Engineer: The target is a DUF1488 domain-containing protein from Burkholderiaceae: MIGAQHSHEPSLVENGRAVMFKVVTAGREVKAMITRTALEQYFWLGPDASEGRVLRIFADGRQRITAVTQRVALRSGATEVRLDAEDFAS

The starting minibinder is: MSEEERRLIRELRRLTKNSKSLAAENMRFALKQYFKTDDVEELERAVEKRMKRNVSEEEKVLLELLLRLVRARKRREAQ

Computed backbone of the complex, before any changes:
Amino acid sequence: MIGAQHSHEPSLVENGRAVMFKVVTAGREVKAMITRTALEQYFWLGPDASEGRVLRIFADGRQRITAVTQRVALRSGATEVRLDAEDFAS
Amino acid sequence: MSEEERRLIRELRRLTKNSKSLAAENMRFALKQYFKTDDVEELERAVEKRMKRNVSEEEKVLLELLLRLVRARKRREAQ
């Protein structure tokens, strides 16, 4: 849903070691982060990649990242979710 | 793009076309990055790091092809 729900820009946090973003699940907003390590292992981010590359890789993978975030949030019941590499193994 | 690169892309697409496995999904994303990147050495390092993980036999086959692809491009770009 473009533009009707939220206009949230993802942002780098933890000195570039994670990307923070928001996801809506079951009508509720979840604050989420994905680690640089997960992006490296499952989204082909290079270990020395610039911050701009991190955000572009995140944007390219956002559909899958969102789906995983929703699954983790539903499983845990949490309103804040931190995704690491293990969350993408299945 | 070299003929070696074309053959490797075709084979990677053939092996991943209609597959729903995690390995195939990851590889389709890798090909997207291959075409978008202007830094092939960064991508090579990412592939090498992934290959150090304990991976399925399917993913190992795909990664070996991807690494050959990236290295073929690296050689071409170094000329």
């Amino acid at each position: 849903m473009i533009g009707a729900q939220h206009s949230h820009e993802p942002s780098l946090v933890e000195n570039g070691r994670a990307v923070m973003f928001k996801v809506v699940t079951a009508g509720r907003e979840v604050k989420a982060m994905i680690t640089r390590t997960a992006l490296e292992q499952y989204f082909w981010l290079g270990p020395d990649a610039s911050e701009g590359r991190v955000l572009r890789i995140f944007a390219d993978g956002r559909q899958r990242i969102t789906a995983v975030t929703q699954r983790v949030a539903l499983r845990s019941g949490a309103t804040e979710v931190r995704l690491d590499a293990e969350d993408f193994a299945s | 793009m070299s003929e070696e690169e074309r053959r490797l892309i075709r084979e990677l697409r053939r092996l991943t076309k209609n597959s729903k496995s995690l390995a195939a999904e990851n590889m389709r994303f890798a090909l997207k990055q291959y075409f978008k990147t202007d830094d092939v050495e960064e991508l090579e390092r990412a592939v090498e790091k992934r290959m150090k993980r304990n991976v399925s036999e399917e993913e190992k086959v795909l990664l070996e092809l991807l690494l050959r692809l990236v290295r073929a491009r690296k050689r071409r770009e170094a000329q």

All structures and binding effects discussed here are predicted rather than measured.

What does L43Q do in the binder's third helix?

Analyst: It is predicted to impair binding. L43 only grazes target W44, and the mutant cannot be placed reliably on the target. The leucine may support the binder's own core, where a polar glutamine would fit poorly.

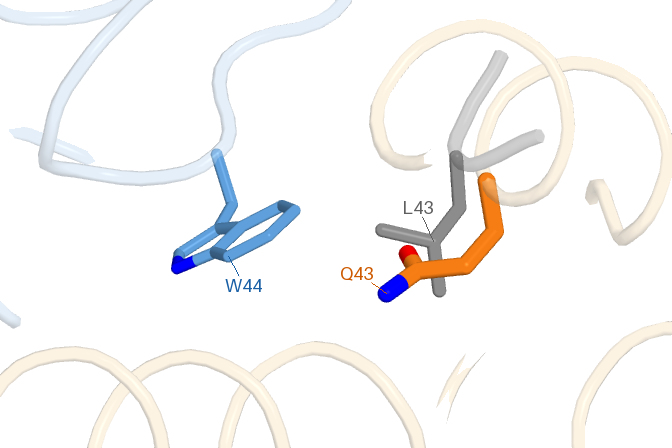
L43Q beside target W44, with the old side chain gray, the new one orange and the target blue. Throughout, dashed lines are the polar contacts of just the one model drawn; only those that persist from model to model count as bonds in the text.

Engineer: What about L22K with N26F, both in helix 2?

Analyst: Predicted binding is about the same, so the starting design remains the template. Binder position 22 shifts from target A89 to S90. F26 keeps the backbone hydrogen bond to target W44 and trades a hydrogen bond to target R64 for contact with Y42. Gains and losses may cancel.

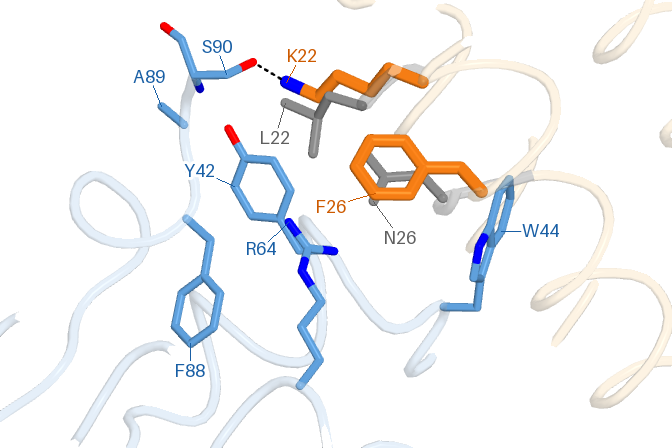
L22K and N26F with target Y42, W44, R64, A89 and S90.

Engineer: And F29M in helix 2 with R45T in helix 3?

Analyst: That mutant is expected to be a weaker binder. Binder F29 normally lies against target F43, W44, D60 and G61, while binder R45 touches target P47 and forms a salt bridge with D48. The mutant's placement is uncertain, and either substitution could be responsible.

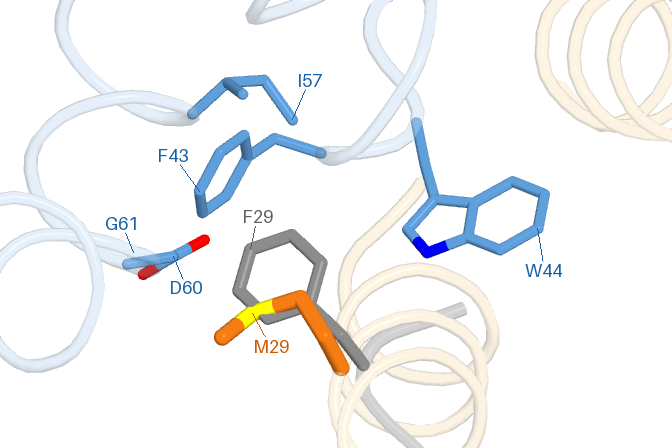
F29M with target F43, W44, I57, D60 and G61.

Engineer: How does K49A in helix 3 fare?

Analyst: It leaves predicted binding essentially unchanged and is not kept. Alanine gives up the salt bridge to target E40, and binder R45 loses touch with target P47, suggesting that neither contact is essential.

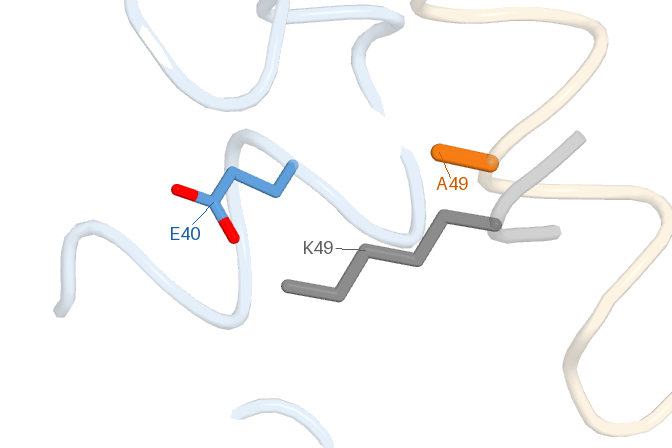
K49A with target E40.

Engineer: What about N26M in helix 2 with E41A in helix 3?

Analyst: The pair is predicted to boost binding greatly and becomes the template. M26 gives up asparagine's hydrogen bond to target R64, keeps the backbone bond to target W44, and settles against the target's Y42 and W44. A flexible, nonpolar side chain plausibly suits these aromatic neighbours. Binder position 41 has no lasting target contact either way, though this mutant alone cannot divide the credit.

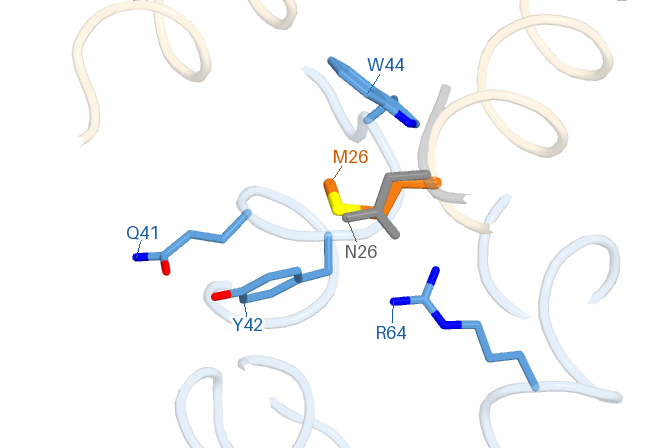
N26M with target Q41, Y42, W44 and R64.

Engineer: On that template, what do M26W and F29N do in helix 2?

Analyst: They are expected to hurt badly, and no dependable bound arrangement emerges. Tryptophan may be too bulky beside target Y42 and W44, while asparagine removes the ring that covers target F43, D60 and G61. Their effects cannot be separated here.

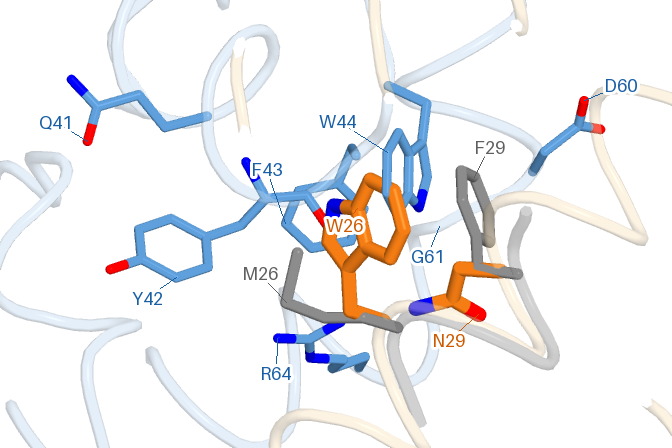
M26W and F29N laid onto the template's pose, with target Y42, F43, W44, D60 and G61.

Engineer: And A30L, in the same helix?

Analyst: It is predicted to diminish binding sharply. Binder A30 sits directly against target W44, and the mutant has no clear docking position. There is probably too little room for leucine.

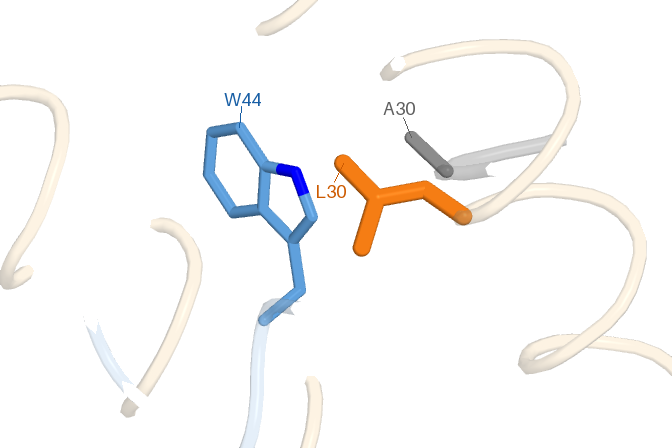
A30L with target W44.

Engineer: What happens with R50F in helix 3?

Analyst: The mutant is expected to be a much weaker binder. R50 lies along target W44 and donates a hydrogen bond to the backbone of target Q41. Phenylalanine cannot make that bond and finds no stable contact. Binder E25 also loses its salt bridge to target R64, and binder R53 its hydrogen bond to target Q41.

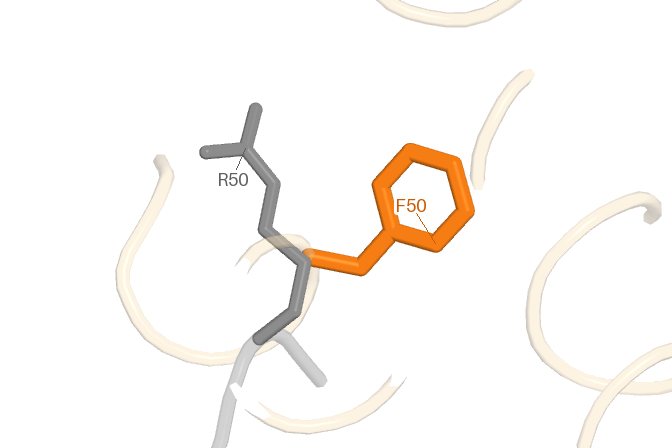
R50F, with the template binder laid onto the mutant's pose.

Engineer: How about Q33F in helix 2 with V47M in helix 3?

Analyst: Together they are predicted to impair binding severely. F33 still touches target I57 but lacks glutamine's hydrogen bonds to target R53 and D60. M47 stays on target W44, while binder M27 gains contact with that residue and binder L66 loses it. Lost polar bonds, disturbed packing or both could be the cause.

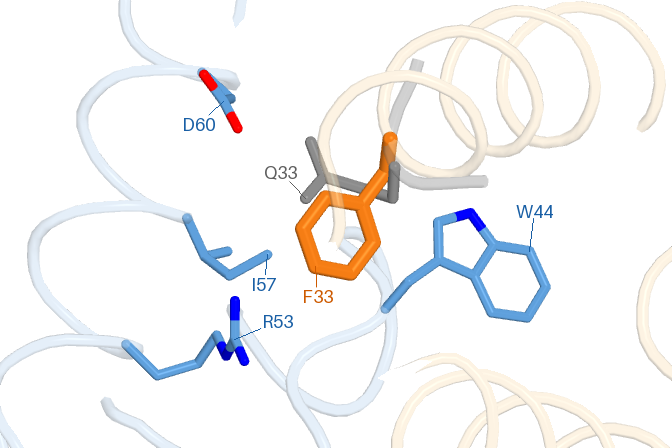
Q33F with target W44, R53, I57 and D60.

Engineer: What if M26N restores the original residue in helix 2?

Analyst: That is expected to hurt a great deal. The hydrogen bond to target R64 returns, but the packing against target Y42 and W44 goes, as do binder R53's hydrogen bonds to target Q41 and Y42. Since binder A41 is still present, this points to methionine as the source of the earlier gain.

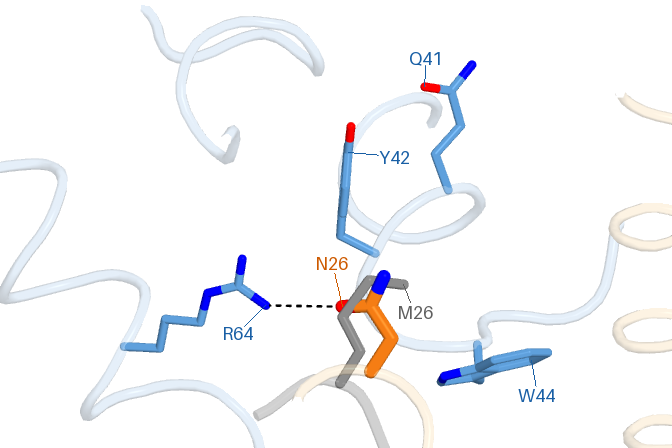
M26N with target Q41, Y42, W44 and R64.

Engineer: And K49A in helix 3, now on the template carrying M26 and A41?

Analyst: Here it is predicted to improve binding, and it joins the template. The salt bridge to target E40 disappears again, and binder R53 loses its hydrogen bond to target Y42. Binder K36 is no longer close to target R56, which may ease repulsion, but the contacts do not clearly explain why the background changes the outcome.

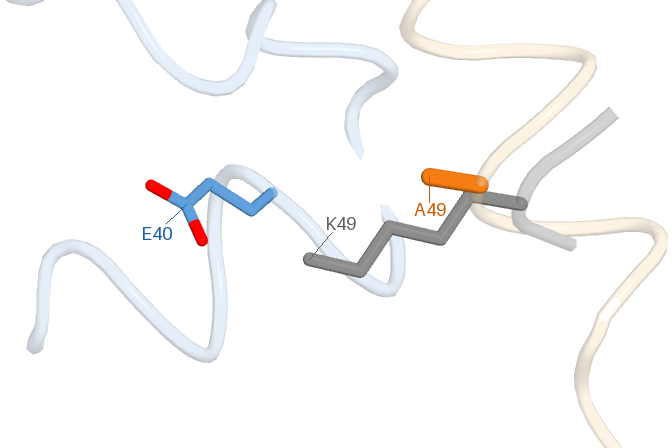
K49A with target E40.

Engineer: What does T37I do in the loop after helix 2?

Analyst: It is expected to make little difference, so threonine stays. Isoleucine rests more fully against target R53, but binder D38 loses its salt bridge to that arginine. These and other nearby shifts may offset each other.

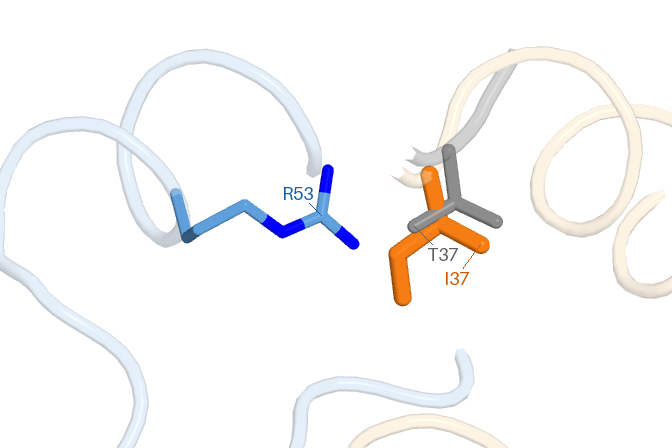
T37I with target R53.

Engineer: What about reversing a charge in helix 2 with E25K?

Analyst: Predicted binding holds roughly level, and the template is unchanged. E25 lies against target R64 and forms a salt bridge with it, whereas lysine has no persistent partner. That bridge appears dispensable.

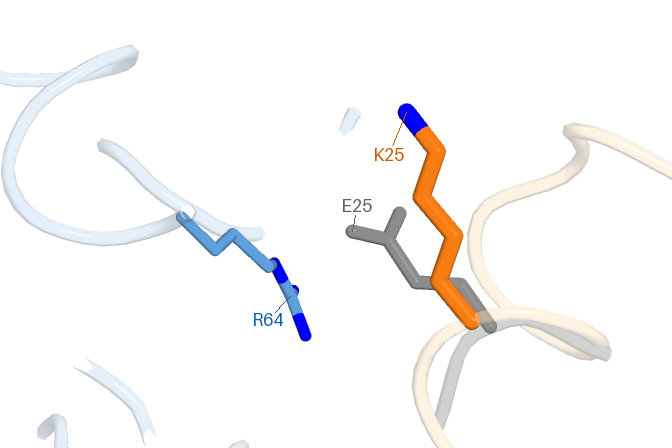
E25K with target R64.

Engineer: And E42I in helix 3 with L66I in helix 4?

Analyst: This is expected to be a far weaker binder. E42 touches target G46 and A49 and pairs with target R53, while isoleucine only brushes G46 and R53. Binder I66 loses leucine's contact with target W44, and the salt bridges from binder E25 and D38 also vanish. Both charge and shape may matter, but neither substitution is isolated.

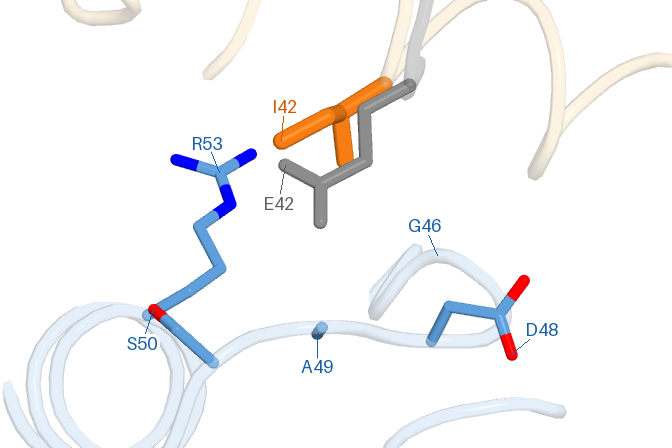
E42I with target G46, D48, A49, S50 and R53.

Engineer: How does V47L in helix 3 fare?

Analyst: It is predicted to diminish binding. Leucine still meets target W44, but binder M27 comes into contact with W44 and binder L66 drops away, as in the mutant containing V47M. Binder D38 also loses its bridge to target R53. Extra bulk here seems to disturb the fit around the tryptophan.

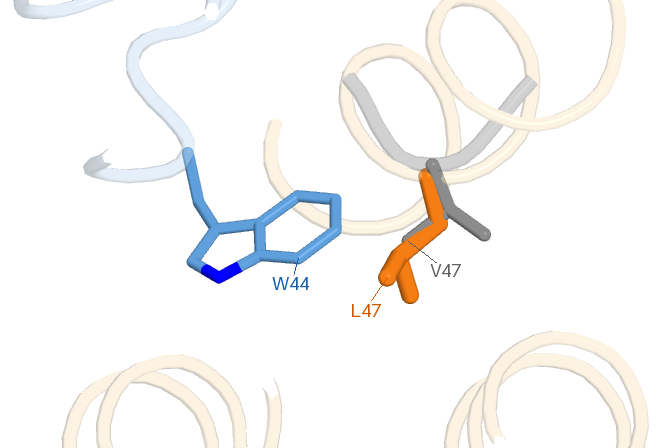
V47L with target W44.

Engineer: What about F29K in helix 2?

Analyst: It is predicted to impair binding greatly. The ring's contacts with target F43, W44, D60 and G61 give way to a positive charge near target R64. Binder K32 also lets go of target D60, and binder E25 loses its bridge to R64. Lost packing and charge repulsion probably both contribute.

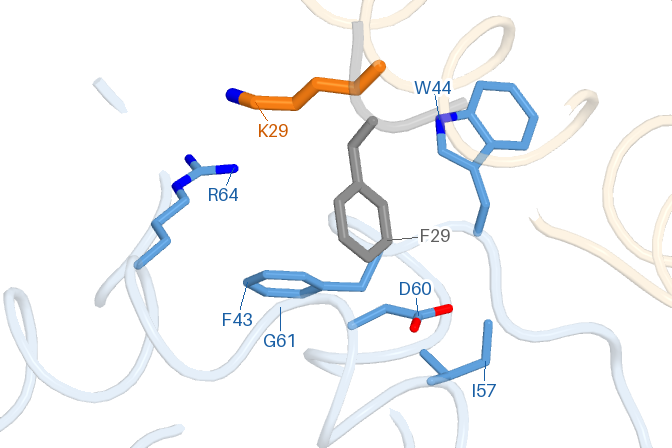
F29K with target F43, W44, D60, G61 and R64.

Engineer: And D39R with R53W, in the binder loops flanking helix 3?

Analyst: They are expected to hurt. Binder D39 only skims target R53, and arginine puts a like charge beside it. Binder W53 keeps contact with target Q41 but loses the hydrogen bond, and binder K32 and E42 lose packing too. Either substitution could account for the decline.

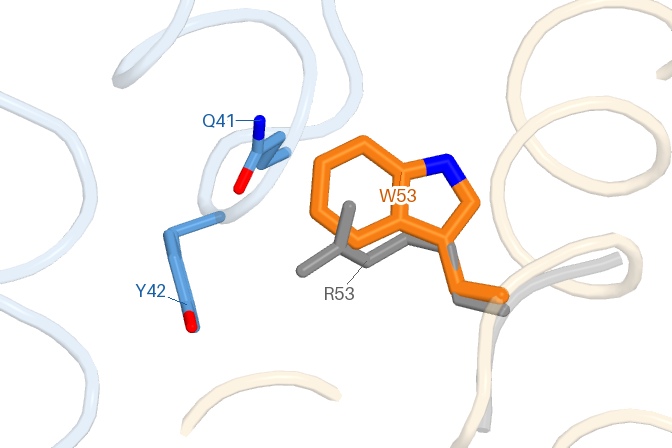
Binder R53W with target Q41 and Y42.

Engineer: What does A30Y do in helix 2?

Analyst: It is predicted to diminish binding steeply. Alanine's close contact with target W44 gives way to a complex with no trustworthy arrangement. As with leucine, crowding is the likely reason.

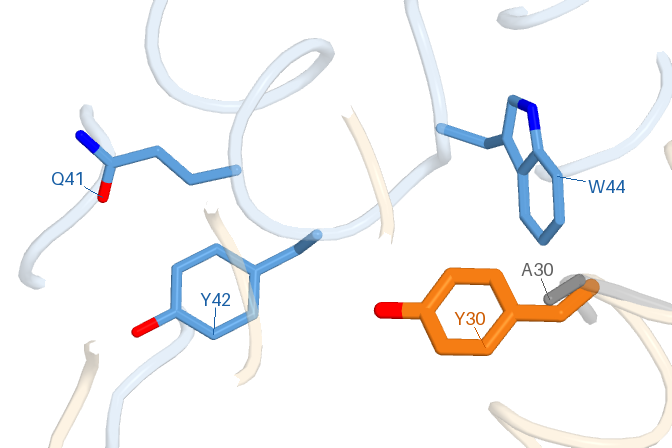
A30Y with target Q41, Y42 and W44.

Engineer: Which design comes out best overall?

Analyst: The template carrying N26M, E41A and K49A, which has a confidently modelled interface and is expected to be a much stronger binder than the start. Its sequence is: MSEEERRLIRELRRLTKNSKSLAAEMMRFALKQYFKTDDVAELERAVEARMKRNVSEEEKVLLELLLRLVRARKRREAQ

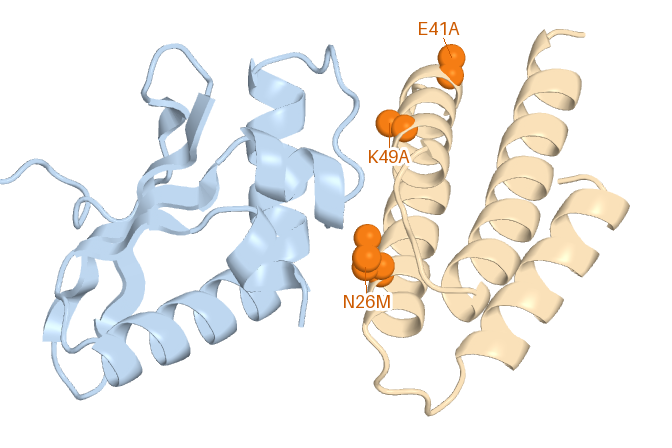
The final complex, with the target pale blue, the binder pale orange and the side chains from N26M, E41A and K49A as orange spheres.

Engineer: So what does this target want from a binder?

Analyst: The predictions favor a closely fitted, largely nonpolar pocket around target W44, built from binder M26, F29, A30, A46, V47, R50, L63 and L66. On the binder, they favor flexible methionine at 26, reaching target Y42 as well, phenylalanine at 29, small alanine at 30, compact valine at 47, and arginine at 50 to bond with the backbone of target Q41.

Around that pocket, they favor keeping polar partners: binder Q33 for target D60, binder E42 for target R53, and binder R53 for target Q41, although that evidence comes from paired substitutions. Not every salt bridge counts, since binder E25 appears replaceable and alanine is preferred at binder position 49 once M26 and A41 are present. The changes to avoid are extra bulk at binder positions 30 and 47, polar replacements for binder M26, F29 or L43, and positive charge at binder position 29 or, less certainly, 39, where it faces a target arginine.